The target is a glutaredoxin domain-containing protein from Bacillaceae.

Target sequence: MKITVYINPACNPCKALKHWLWKNNVEFIEKDVINDESAAQELRNLNVNFTPYTVIETADVKHEVSGTDIKKISEILSLDETVKGL

Starting nanobody, numbered sequentially along the chain: QVQLVESGGGLVQAGGSLRLSCAASGRTSSLYAIGWFRRAPGKEREFVATIDFSDDLTFYTDSVKGRFTISRDHAKNTVSLQMNSLRPEDTAVYYCAALDRSTGTVGPRAFNYWGQGTRVTVSA

The predicted pose of the binder on its target:
């Protein structure tokens, strides 16, 4: 499973999402769309112009989550908290 | 090309305080975060605290929250761990670790530079 989070460093909702991911021991790929042009281009290719934006790729499905919808992210990461290993 | 050197470890009575420091040198411009881990005798190394370099966002493992404070000195390129209200169970070798932005991955298992450790002993 691969988790990518597109962020703007000055964005308070982005900080809240990162804190939640750390608290739940979720490893993720952080892409800073302000300081990394490649990340900015990736977000434009998704037709998204806001942050935070989360892409979760499982074996079968690609999920895209807008904003700080941590309830949806939690559901996608599956059913119980043991999936978030260390 | 990043070197981390810990300092500030020692022997302290329960209820006491210590301040650990981590000096980073080398190619530090690519670092995402610096954190602290510890390994108690006979146990696995565990995450303690981290501070990221973009917005100084901090996170602490539950057992140290409220007692330990991680902070960054931007001018000296150092990260400190202020440890207050120490308990015998805090006895461990404390390691400074750095997360390099080039790996792309963020999280407790993503740290890829490590110091040699500094011993902290808390006596009852």

All structures and binding outcomes here are computed predictions, not measurements.

## Trial 1: V106Q

Problem: Is binding to the target preserved in the V106Q variant?

Solution: No, predicted binding is reduced. In the starting design, V106 in the binder's CDR3 loop rests against target W22 and F28, and its backbone hydrogen-bonds to that of F28. Glutamine gives no reliable pose, probably because a polar amide suits this aromatic patch poorly. Valine stays.

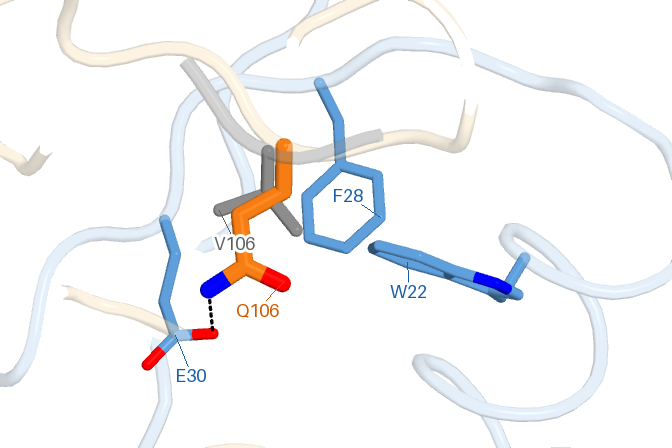
V106Q beside target W22, F28 and E30, with the old side chain gray, the new one orange and target residues blue. Only one of the repeated predictions is pictured each time, with dashes for its possible hydrogen bonds; the text counts only contacts that most of the models share.

## Trial 2: R109T

Problem: Does R109T strengthen or weaken the complex?

Solution: It is predicted to weaken it. R109 in CDR3 forms a salt bridge and a backbone hydrogen bond with target E27 and touches target L86. Short, neutral threonine cannot make that bridge, and the binder's placement becomes uncertain. Arginine stays.

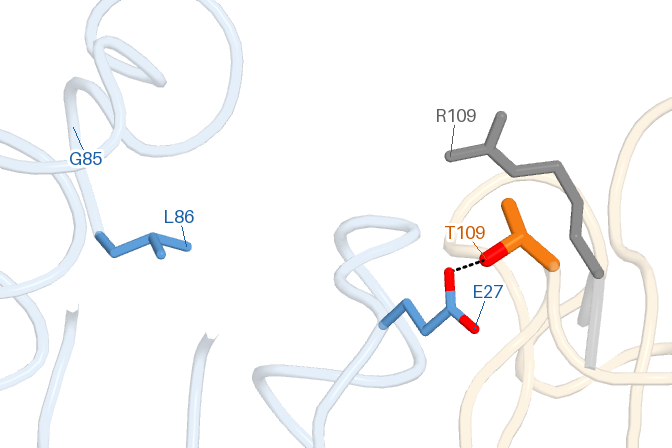
R109T with target E27, G85 and L86.

## Trial 3: F59Y

Problem: Could you help me understand how F59Y affects recognition of the target?

Solution: Predicted recognition looks essentially the same. F59 in CDR2 lies against H19 and W22 on a target helix. Tyrosine keeps the aromatic ring and those contacts, and also reaches target K18, to no clear benefit. The starting design remains the best so far.

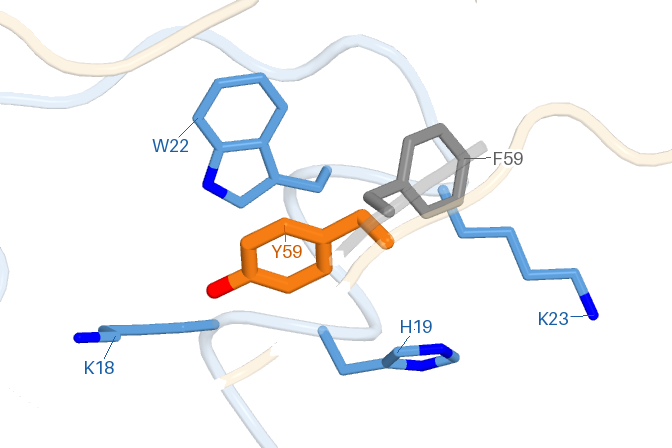
F59Y with target K18, H19, W22 and K23.

## Trial 4: V106I

Problem: In your opinion, does V106I push affinity up or down?

Solution: Up, by a large predicted margin. Isoleucine keeps valine's contacts with target W22 and F28, including the backbone hydrogen bond, and extends to target E30. Its extra carbon plausibly fills the patch better while staying nonpolar. Elsewhere, binder D55 gains a backbone hydrogen bond to target K15, and binder R109 loses its own to target E27. V106I is carried forward.

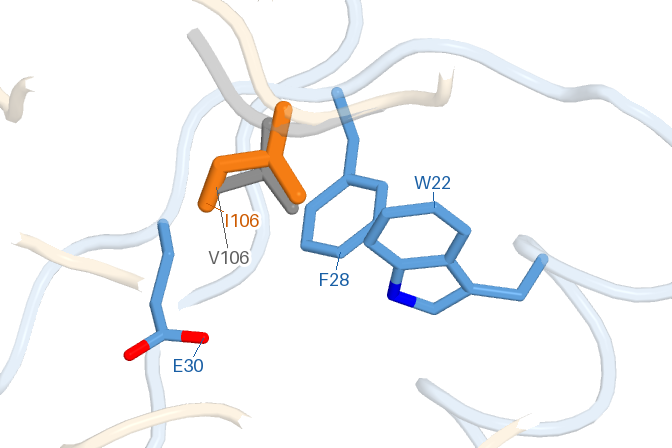
V106I with target W22, F28 and E30.

## Trial 5: Y32K

Problem: Before I put Y32K on the order sheet, does it hurt binding?

Solution: Yes, predicted binding suffers badly. In the best design so far, Y32 in CDR1 hydrogen-bonds to target K18 and E30. Lysine makes a salt bridge with E30 but brings its positive charge near K18, and repulsion may outweigh the gain. Binder D55 also loses its bond to target K15, and binder L57 its contact with target H19. Tyrosine stays.

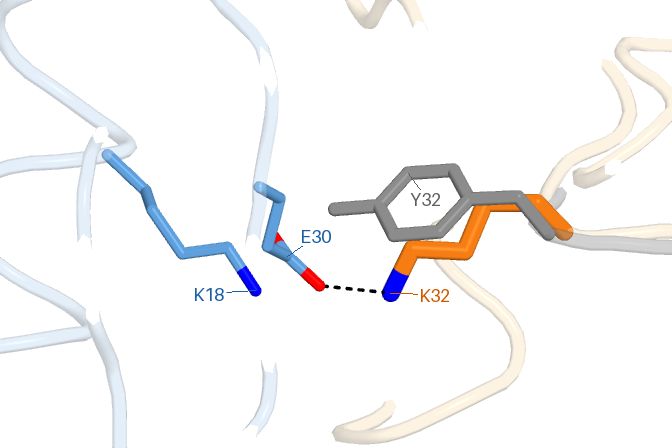
Y32K with target K18 and E30.

## Trial 6: I106T

Problem: Is binding preserved with I106T?

Solution: No, it is predicted to fall sharply, and no dependable pose emerges. Threonine branches like isoleucine, but it is smaller and carries a hydroxyl, so it probably covers target W22 and F28 poorly. Isoleucine stays.

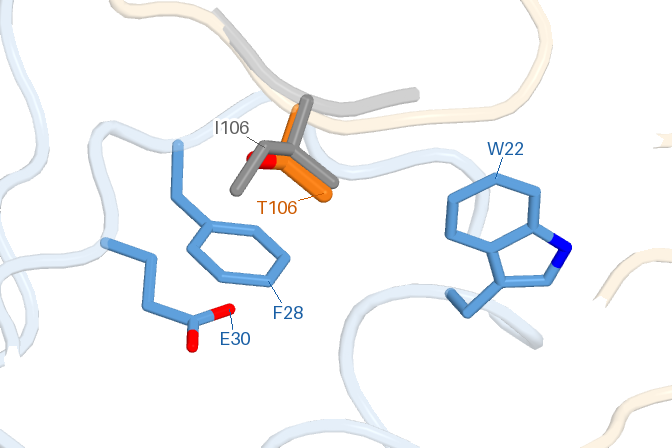
I106T with target W22, F28 and E30.

## Trial 7: Y32I

Problem: Does Y32I strengthen or weaken the complex?

Solution: It weakens the modelled complex. Isoleucine gives up tyrosine's hydrogen bonds to target K18 and E30 and finds no lasting contact. As with lysine, binder D55 loses its bond to target K15 and binder L57 leaves target H19, so the cost may lie in disturbing CDR2. The mutation is dropped.

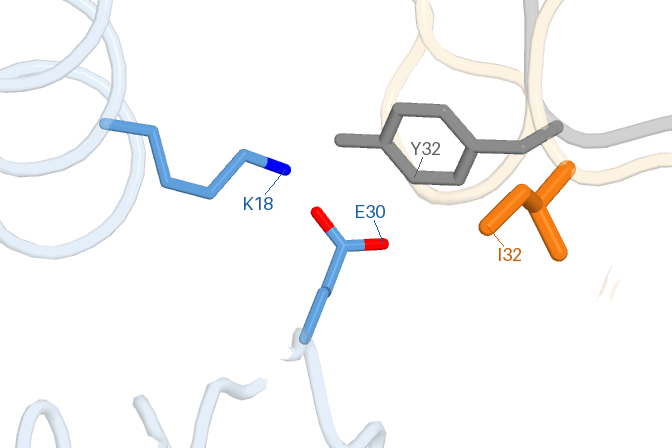
Y32I with target K18 and E30.

## Trial 8: F59L

Problem: I wonder, what does F59L do to recognition?

Solution: Predicted recognition suffers greatly. In the best design so far, the F59 ring spans target H19, W22 and K23. With leucine the binder cannot be placed reliably, which suggests that this surface needs a flat ring as well as hydrophobicity. Phenylalanine stays.

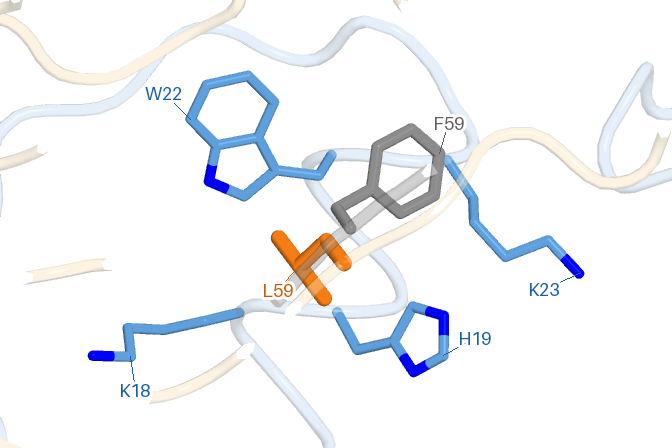
F59L with target K18, H19, W22 and K23.

## Trial 9: G104L

Problem: Would you say G104L pushes affinity up or down?

Solution: Far down, in the prediction. G104 in CDR3 only grazes target F28 and I29, yet leucine leaves the pose uncertain. The loop may need glycine's flexibility, or there may be no room for a side chain beside the target strand. Glycine stays.

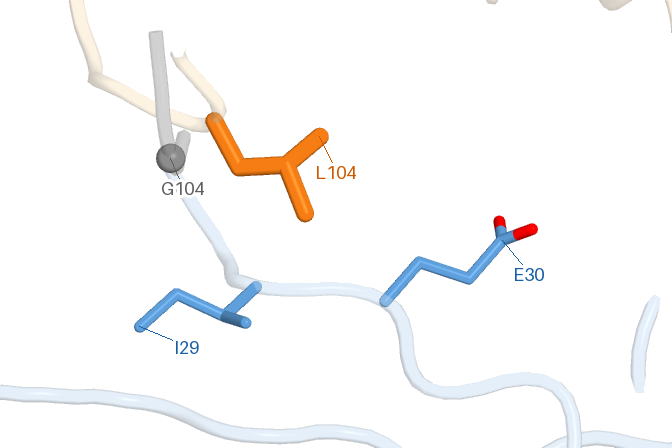
G104L laid onto the earlier design's pose, with target I29 and E30.

## Trial 10: F59R

Problem: Before I order F59R, tell me: does it hurt binding?

Solution: Yes, computed binding suffers severely, with no trustworthy pose. Arginine, like leucine, removes the ring that lies on target H19, W22 and K23. Its positive charge near target K18 and K23 may add to the cost. The mutation is dropped.

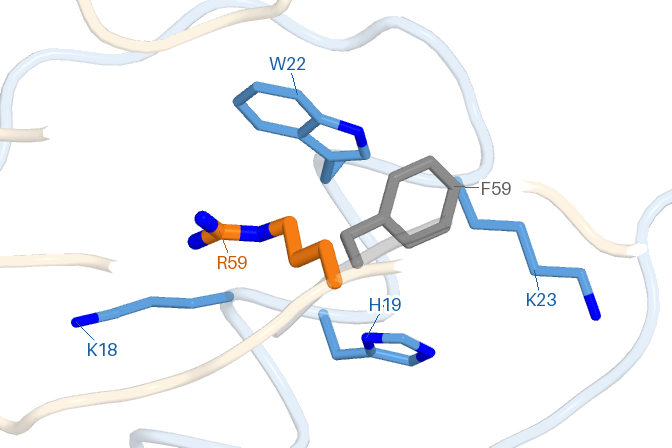
F59R with target K18, H19, W22 and K23.

## Trial 11: F111L

Problem: Does the F111L variant preserve binding?

Solution: No, predicted binding is much reduced. F111 in CDR3 helps surround target W22, along with binder F47, T50, F59, I106 and P108. Leucine yields no convincing pose, perhaps because the smaller side chain leaves a gap beside the tryptophan. Phenylalanine stays.

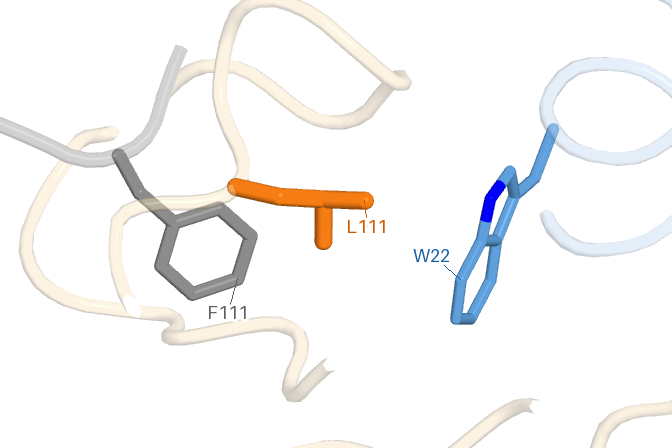
F111L with target W22.

## Trial 12: Y32A

Problem: Does Y32A strengthen or weaken the complex?

Solution: Neither, according to the prediction. Alanine loses tyrosine's contacts with target K18 and E30 but, unlike lysine and isoleucine, costs none elsewhere. Tyrosine's hydrogen bonds therefore seem dispensable, provided the replacement leaves the neighbouring contacts intact. With nothing gained, tyrosine stays.

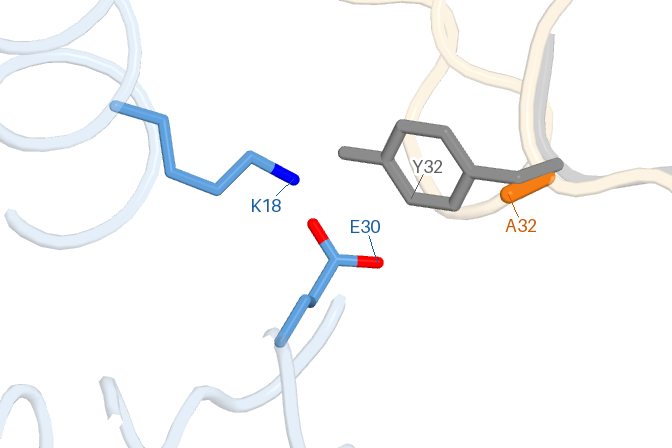
Y32A with target K18 and E30.

## Trial 13: S54R

Problem: Can you help me see how S54R affects recognition?

Solution: Modelled recognition suffers heavily. S54 in CDR2 hydrogen-bonds to target E30. Arginine instead forms a salt bridge with target D32, while binder Y32 loses its contacts with target K18 and E30. Since Y32A tolerates that loss, the likelier causes are the missing serine bond or arginine's bulk and charge. Serine stays.

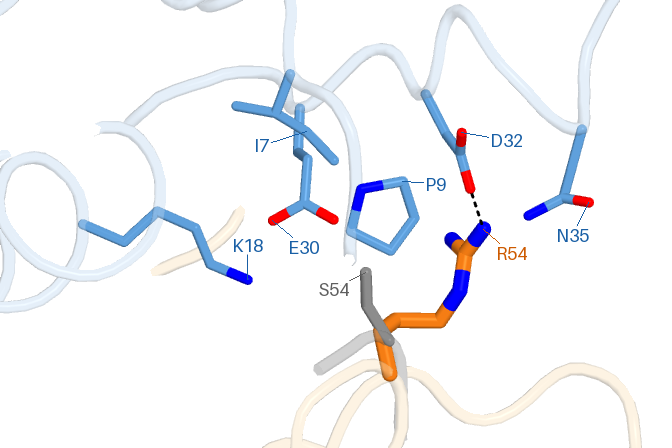
S54R with nearby target residues, including K18, E30 and D32.

## Trial 14: T58Y

Problem: I'd welcome your opinion: does T58Y move affinity up or down?

Solution: Predicted affinity goes down. Threonine and tyrosine at this CDR2 position both merely brush target H19. However, target K15 loses its hydrogen bond with binder D55 and its packing with binder L57, so the larger side chain may shift the loop. Threonine stays.

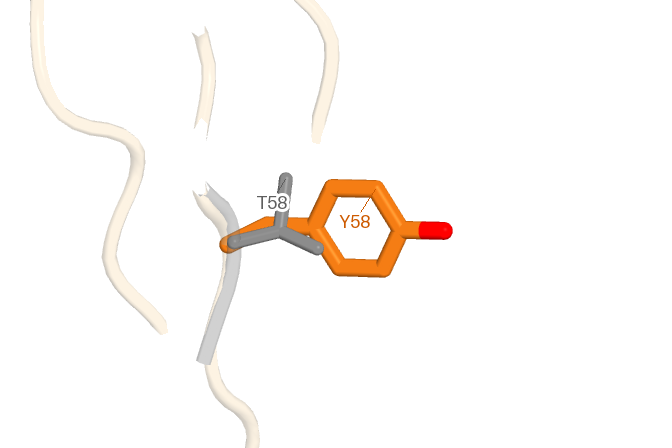
T58Y, with no target residue close enough to be drawn.

## Trial 15: D55N

Problem: Before D55N goes on the order sheet, does it hurt binding?

Solution: No, it is predicted to be essentially neutral. D55 in CDR2 forms a salt bridge with target K18. Asparagine substitutes a hydrogen bond, keeps the packing and backbone bond to target K15, and touches target P9. Shape and polarity seem to matter more here than charge. Aspartate stays.

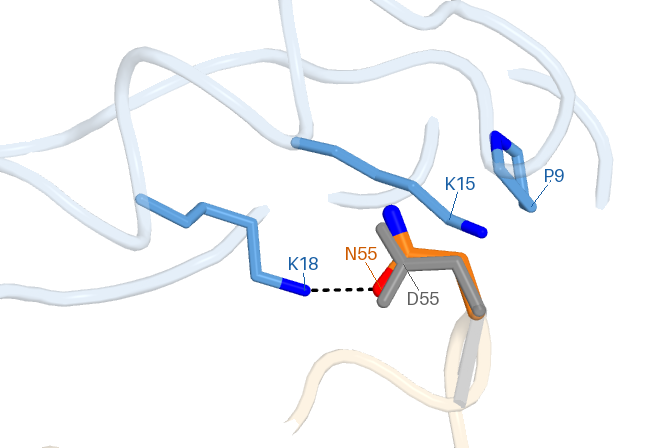
D55N with target P9, K15 and K18.

## Trial 16: R109T

Problem: Is binding preserved with R109T now that the binder carries V106I?

Solution: No, predicted binding drops steeply, and the pose is unresolved. R109 now only skims target E27, so its contacts do not explain so large a loss. Arginine stays.

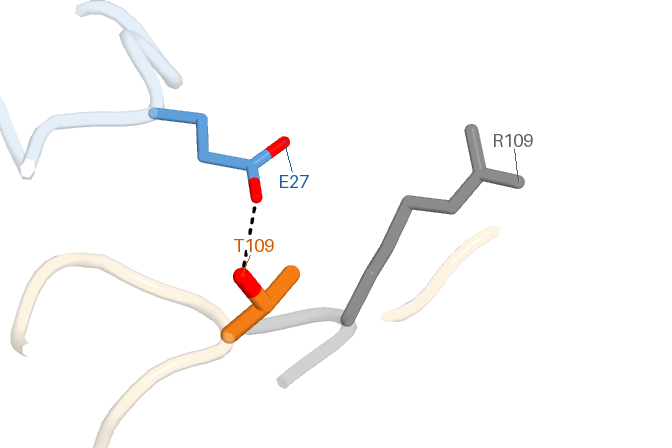
R109T with target E27.

## Trial 17: I106A

Problem: Does I106A strengthen or weaken the complex?

Solution: It greatly weakens the predicted complex, leaving no credible pose. Alanine is nonpolar, but its methyl group is probably too short to replace isoleucine against target W22, F28 and E30. Isoleucine stays.

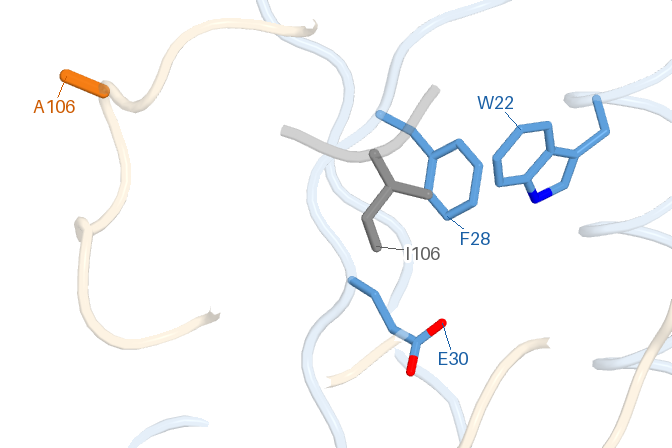
I106A laid onto the earlier design's pose, with target W22, F28 and E30.

## Trial 18: D56G

Problem: I wonder, how does D56G affect recognition?

Solution: Predicted recognition improves. D56 in CDR2 has no consistent target contact, and glycine only just reaches target K15. Elsewhere, binder framework residue D62 gains a salt bridge with target K23. Glycine's backbone freedom may let the loop settle better along the helix. D56G is carried forward.

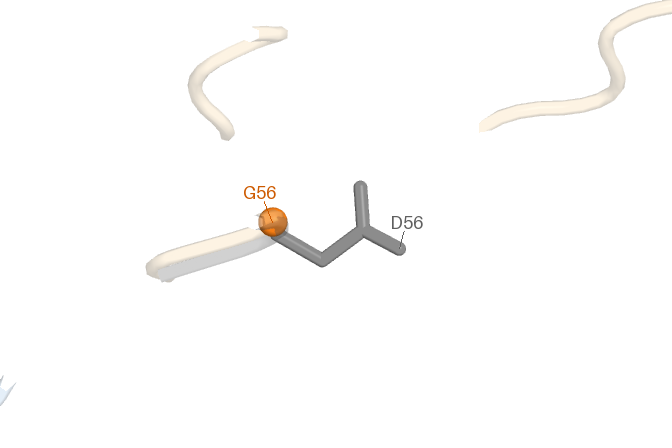
D56G, with no target residue close enough to be drawn.

## What the target wants

The best design overall is V106I+D56G, which ranks far above the start and has a confidently predicted interface.

Final sequence: QVQLVESGGGLVQAGGSLRLSCAASGRTSSLYAIGWFRRAPGKEREFVATIDFSDGLTFYTDSVKGRFTISRDHAKNTVSLQMNSLRPEDTAVYYCAALDRSTGTIGPRAFNYWGQGTRVTVSA

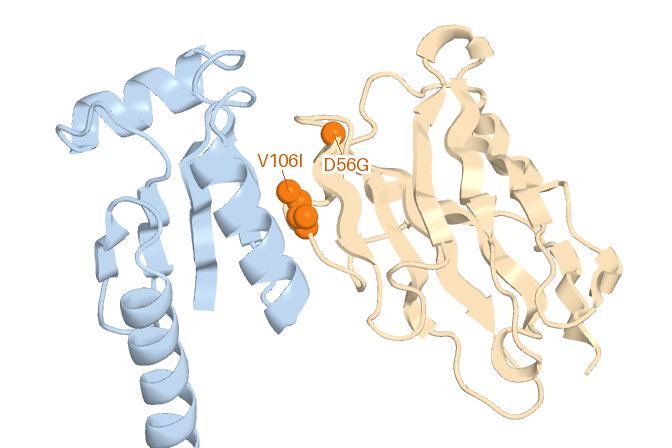
The final complex, with the target pale blue, the binder pale orange and the V106I+D56G changes as orange spheres.

The predictions favor a largely hydrophobic enclosure around target W22, built from binder F47, T50, F59, I106, P108 and F111. Binder position 106, whose backbone pairs with target F28, does best with a sizeable nonpolar side chain: isoleucine outranks valine, while glutamine, threonine and alanine fare poorly. Position 59 wants an aromatic ring, either phenylalanine or tyrosine, and position 111 prefers phenylalanine to leucine.

Around this core, the favored design pairs binder D52 and D55 with target K18, binder S54 with target E30, and binder D62 with target K23. The binder tolerates asparagine at 55 and alanine at 32. Its G56, T58, G104 and R109 are preferred to the alternatives tried, despite little direct contact.

The predictions argue against large side chains at binder positions 54, 58 and 104, and against lysine or isoleucine at 32. Added positive charge near target K18 fares poorly even when it makes a new salt bridge.